A binder at this site on bacterial 6,7-dimethyl-8-ribityllumazine synthase faces a mixed surface: a largely helical patch where small nonpolar side chains lie among aspartates and arginines. It has to cover the greasy parts without burying a charge that has no partner. All structures here are computed, and changes in binding reflect how a prediction rates each variant's interface, not a measurement.

Target: MSRFLIVEARFYDHLNDMLVAGARAALTAAGHQVDVITVPGALEIPGAIALADGAGDYDGYVGIGVVIRGETYHFEIVAGESARGIMALTMDGIAIGNGILTVENEQQALVRADPAQKDKGGEAAKAAIALLKLRERFGA

Starting nanobody: QVQLQESGGGLVQAGGSLRLSCAVSGITISDYIMYWYRQAPGKQRELVAIIFKNGYTSYADSAKGRFTISRDNTKNTVYLQMDNLKPEDTAVYYCNADTTRGDYWGQGTQVTVSS

In silico complex, binder last:
Amino acid sequence: MSRFLIVEARFYDHLNDMLVAGARAALTAAGHQVDVITVPGALEIPGAIALADGAGDYDGYVGIGVVIRGETYHFEIVAGESARGIMALTMDGIAIGNGILTVENEQQALVRADPAQKDKGGEAAKAAIALLKLRERFGA
Amino acid sequence: QVQLQESGGGLVQAGGSLRLSCAVSGITISDYIMYWYRQAPGKQRELVAIIFKNGYTSYADSAKGRFTISRDNTKNTVYLQMDNLKPEDTAVYYCNADTTRGDYWGQGTQVTVSS
Repeated sequence: MSRFLIVEARFYDHLNDMLVAGARAALTAAGHQVDVITVPGALEIPGAIALADGAGDYDGYVGIGVVIRGETYHFEIVAGESARGIMALTMDGIAIGNGILTVENEQQALVRADPAQKDKGGEAAKAAIALLKLRERFGA
Repeated sequence: QVQLQESGGGLVQAGGSLRLSCAVSGITISDYIMYWYRQAPGKQRELVAIIFKNGYTSYADSAKGRFTISRDNTKNTVYLQMDNLKPEDTAVYYCNADTTRGDYWGQGTQVTVSS
């Protein structure tokens, strides 16, 4: 049994609820405990994970958010830099699953967030579990 | 103090139906996401159904088309209607609440489906 932290950015309450439910279900099925915190935006997710991991209370993490393309380049910065931040942390050995949806419209997000459809929240949680198991296997 | 108590389990023949209830005290169920899980002997606990705060529902593949999650906010109770039951549905069924103060579980109710 391990402790996982879900770090979420909630611009779309309903869609976030779906992603979090899928992630919680996957972690619970694997016998893990789950806490959830909310940050202002997807760009804050990697930093919040880094701060939480430095505190030492959690074994793995799931980042959750929904980023939908708008008129400006802002979408590409948020999508790209949040993913780059998470990647950097995983390369330092932090077990993180990335459940931040980066999509063109709300329908794309709904299909991916719904646990009965693509369940990207659950997939992200399973990725976090897999990384934690690899870390334990390799002695990290 | 938050409490969840499942009831309605029992022995039923394959093809039959059961309705599980989860009576909740200490929180208002419509403010939270409510879940049904199950755990068969020697297996990991698995999600069965979800009802979201806005009333939207979602189901595991094994439950789709046969099970229906619902709630009665005036009785603060969550239900799982299980139809066309199969021996594979034999498990302890758990009610679960996802709250800001913690994760709460009921004691579970046994469902046994005979062939």

Numbering is sequential along each chain, not by an antibody scheme. Each step mutates the parent, the best design so far.

## Step 1: I33F

In CDR1, I33 packs against the target's D17. After I33F, predicted affinity is much lower. No reliable pose emerges, perhaps because the ring is too bulky for this spot.

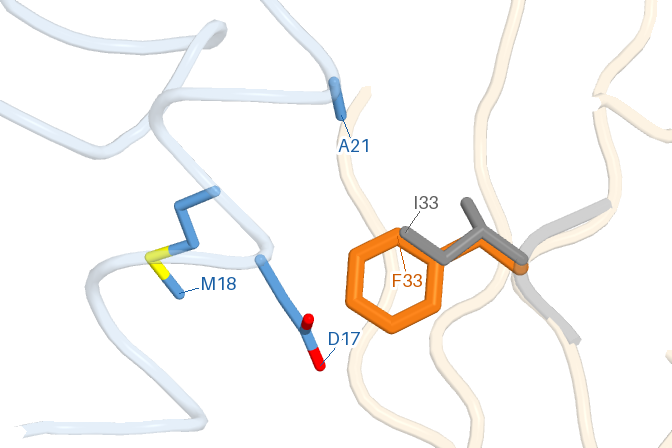
I33F laid onto the parent's pose near D17, M18 and A21, with the old side chain gray, the new one orange and target residues blue. Here and below, any dashes link polar atoms that lie close in one sampled model; only those that persist from model to model count as bonds in the text.

## Step 2: F52Y

F52, in CDR2, rests on the target's D17, M18, A21 and P115. Next to the parent, F52Y is predicted to bind far worse. Its placement is uncertain; the added hydroxyl may not fit this mostly nonpolar patch.

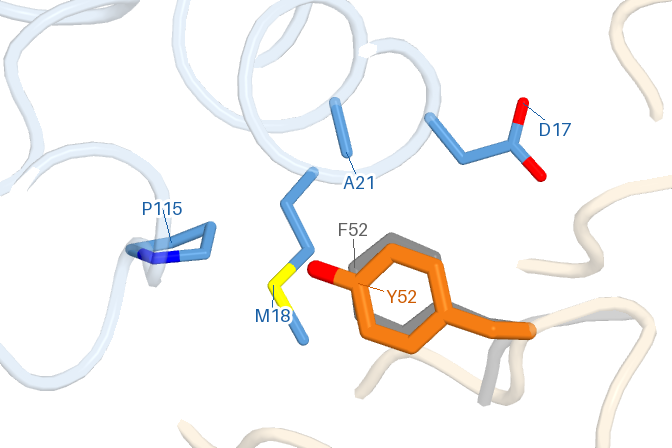
F52Y beside the target's D17, M18, A21 and P115.

## Step 3: D103G

D103, in CDR3, forms a salt bridge with the target's R24, as does the binder's D98. For D103G, the modelled interface binds far better, making this the new parent. Glycine has no steady contact, and the binder's K53 loses its bridge to target D17. However, Y35 now packs on target R24, while the backbones of T99 and T100 hydrogen-bond to target R24 and V36, respectively. Removing a competing acid may let the loop settle.

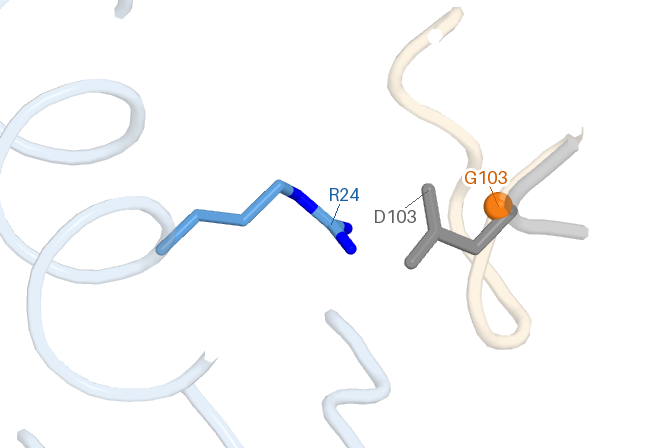
D103G beside the target's R24.

## Step 4: D98Y/T99N

D98 packs and pairs with the target's R24, which T99's backbone also hydrogen-bonds. D98Y/T99N is expected to show much weaker binding than the parent. Y98 lies on target R24 and V36, N99 has no steady partner, and T100's backbone bond disappears. Losing the salt bridge is a plausible cause, but the mutations are not separated here.

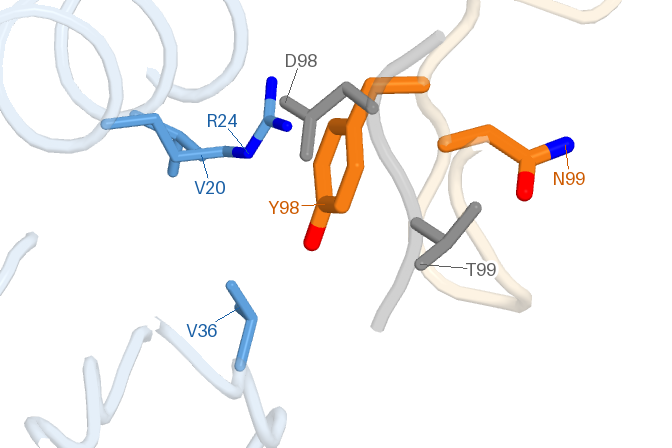
D98Y/T99N near the target's V20, R24 and V36.

## Step 5: D98Y

Now D98, the remaining acid on the target's R24, changes alone. After D98Y, computed affinity is much lower, so this mutation suffices for a large loss. The ring covers target V20, R24 and V36, but packing apparently cannot replace the arginine's charge partner.

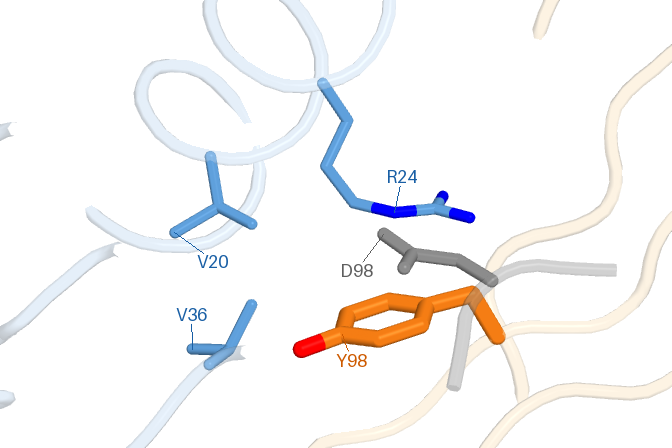
D98Y with the target's V20, R24 and V36.

## Step 6: N54L/G102P

N54, in CDR2, hydrogen-bonds to the target's H14, while G102's backbone bonds to target V34 and D35. Compared with the parent, N54L/G102P is predicted to bind far worse. No dependable pose results. Leucine lacks a polar side chain and proline lacks a backbone NH, so either could be responsible.

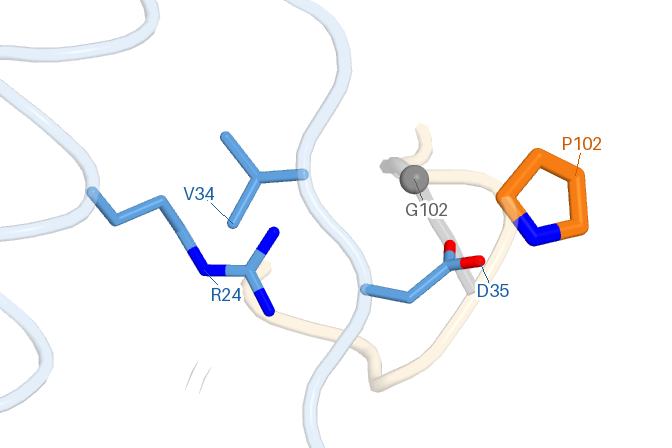
G102P near the target's R24, V34 and D35.

## Step 7: Y59A

Y59, in CDR2, only grazes the target's A116. For Y59A, the modelled interface binds about the same, and the parent stays. Alanine grazes the same residue, suggesting that the ring contributes little.

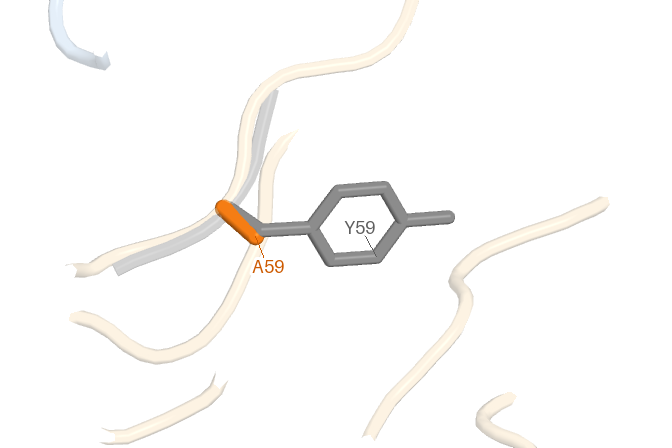
Y59A, with no target residue close enough to draw.

## Step 8: Y56N

Y56, in CDR2, packs on the target's M18 and hydrogen-bonds to its D114. Y56N is expected to bind much more weakly than the parent. Asparagine holds neither contact, and the binder's S58 also lets go of D114. It is probably too short to span both partners.

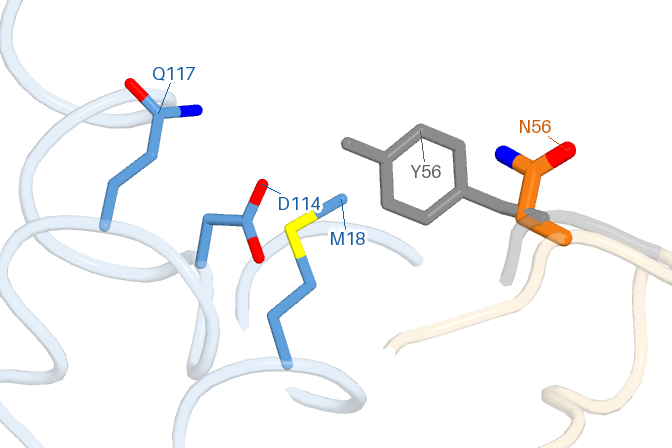
Y56N near the target's M18, D114 and Q117.

## Step 9: R101D

R101, in CDR3, brushes the target's V34 and D35. After R101D, predicted affinity falls sharply. Aspartate finds no steady partner. Such light contacts hardly explain the loss, though repulsion from target D35 might.

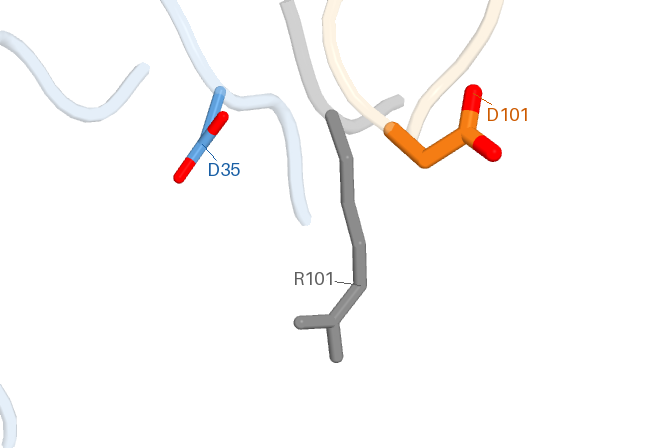
R101D beside the target's D35.

## Step 10: I33V

I33 still packs on the target's D17. Next to the parent, I33V is predicted to bind better, and it is carried forward. Valine keeps that contact, and the binder's K53 regains its bridge to D17, though Y35 stops packing on target R24. Together with I33F, this suggests that the spot suits a small side chain.

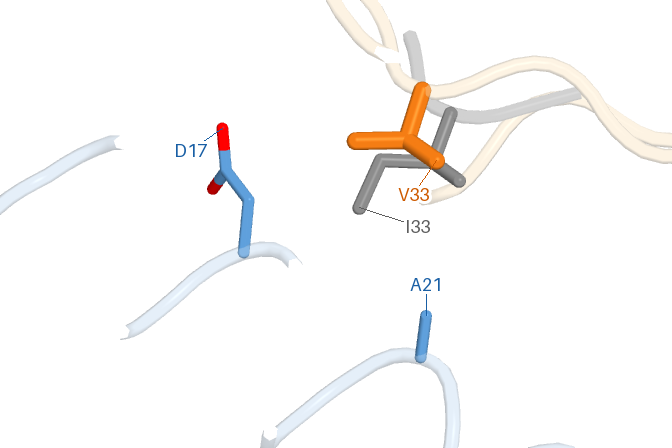
I33V near the target's D17 and A21.

## Step 11: D98Y/G103D

D98 pairs with the target's R24, while G103 has no steady contact. For D98Y/G103D, the computed interface binds better, and it becomes the parent. D103 takes over the salt bridge, and Y98 packs on target R24 and V36, hydrogen-bonding to the latter's backbone. The binder's N96 also bonds to R24, while the T99 and T100 backbone bonds go. Unlike step 5, tyrosine arrives with a replacement acid, which probably explains the difference, although V33 is now present too.

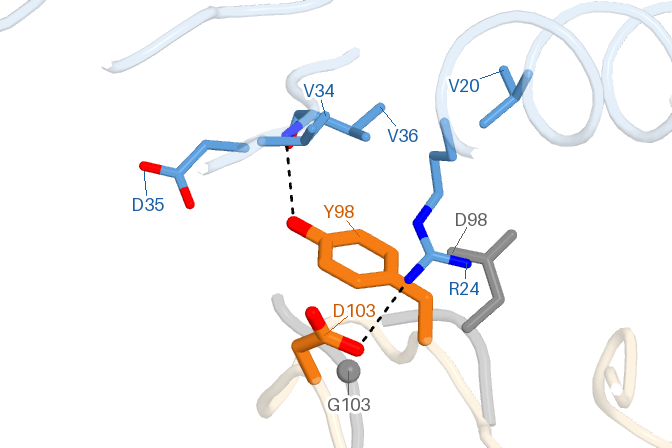
D98Y/G103D with the target's V20, R24, V34, D35 and V36.

## Step 12: Y98E

Y98 lies across the target's R24 and V36 and bonds to V36's backbone. Y98E is predicted to show weaker binding than the parent. Glutamate keeps the packing but loses the hydrogen bond and forms no salt bridge. With the binder's D103 in place, another acid seems surplus.

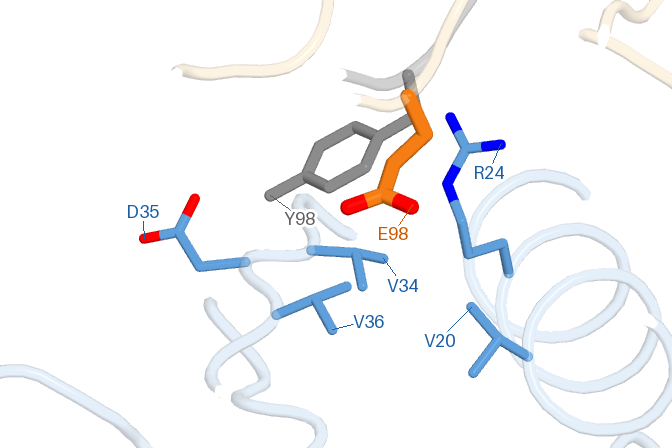
Y98E with the target's V20, R24, V34, D35 and V36.

## Step 13: Y35R/F52L

Y35 packs on the target's A21 and hydrogen-bonds to its R24; F52 covers target D17, M18 and A21. After Y35R/F52L, predicted affinity is far lower. The pose becomes uncertain. Arginine could repel R24 and leucine could underfill the patch, but their effects cannot be separated.

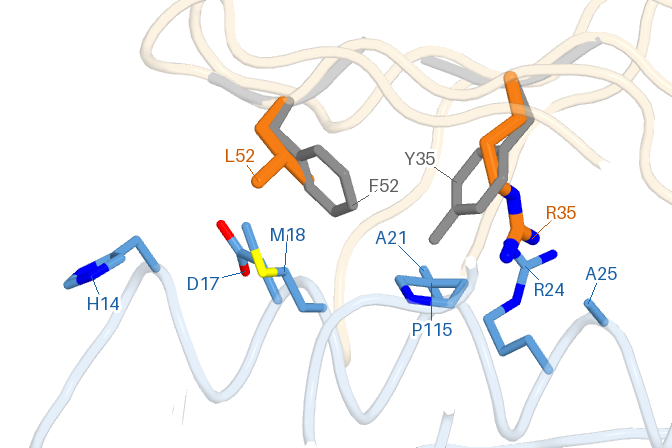
Y35R/F52L laid onto the parent's pose near the target's H14, D17, M18, A21, R24, A25 and P115.

## Step 14: I50L/Y98Q

I50, in CDR2, packs on the target's P115, and Y98 on its R24 and V36. Against the parent, I50L/Y98Q is modelled as binding far worse. Leucine leaves P115 and just skims target A21, while glutamine retains only R24. Either loss of nonpolar contact could matter.

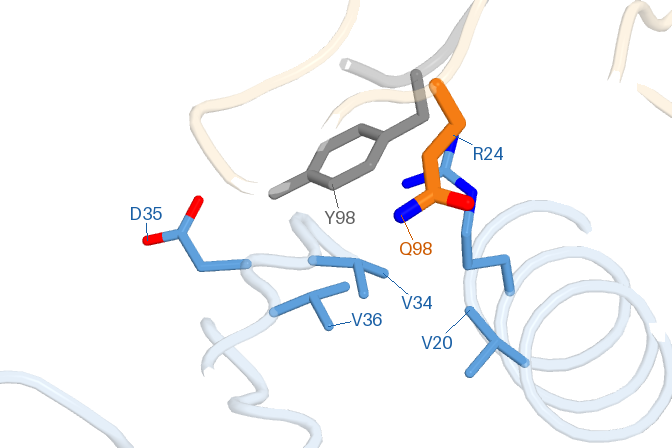
Y98Q near the target's V20, R24, V34, D35 and V36.

## Step 15: T99N

In this parent, T99 has no steady target contact. For T99N, the predicted interface binds better, and the mutation is kept. Asparagine has no steady contact either, but neighboring T100 now packs on target R10, while Y98 loses its hydrogen bond to target V36. The contacts do not clearly explain the gain; a shift in loop shape is possible.

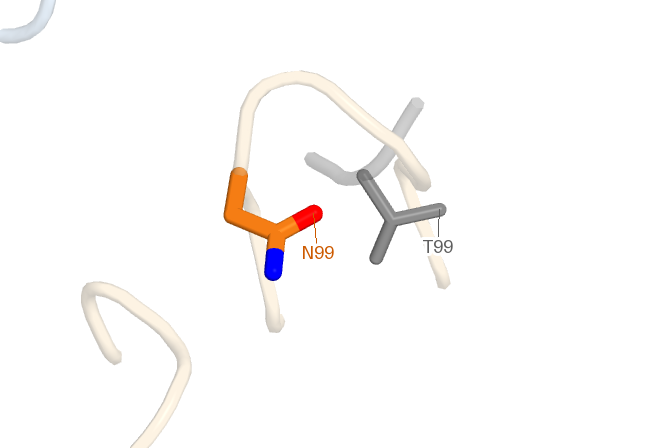
T99N, with no target residue close enough to draw.

## What the predictions favor

The best design carries I33V/D98Y/T99N, with D103 restored. It has a confidently modelled interface and is predicted to bind far better than the start.

Final nanobody: QVQLQESGGGLVQAGGSLRLSCAVSGITISDYVMYWYRQAPGKQRELVAIIFKNGYTSYADSAKGRFTISRDNTKNTVYLQMDNLKPEDTAVYYCNAYNTRGDYWGQGTQVTVSS

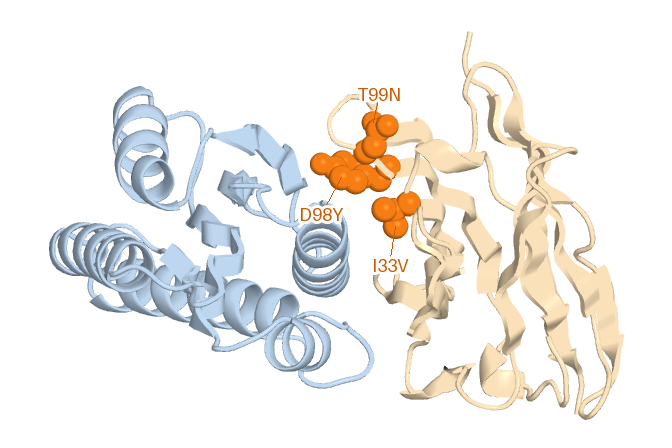
The final complex, with the target pale blue, the binder pale orange and side chains that differ from the start as orange spheres.

The predictions favor a small nonpolar residue at binder position 33, phenylalanine at 52 over the target's helix, and tyrosine at 56 spanning target M18 and D114. Y35 and I50 also sit in the interface and look worth keeping, though each was changed only alongside another mutation. Position 59 tolerates alanine.

The target's R24 appears to want one acidic partner, best supplied by binder D103 with tyrosine at 98 and asparagine at 99. The predictions argue against acids at both 98 and 103 or at neither, a bulky ring at 33, a hydroxyl at 52, a short side chain at 56, and an acid at 101 beside the target's D35.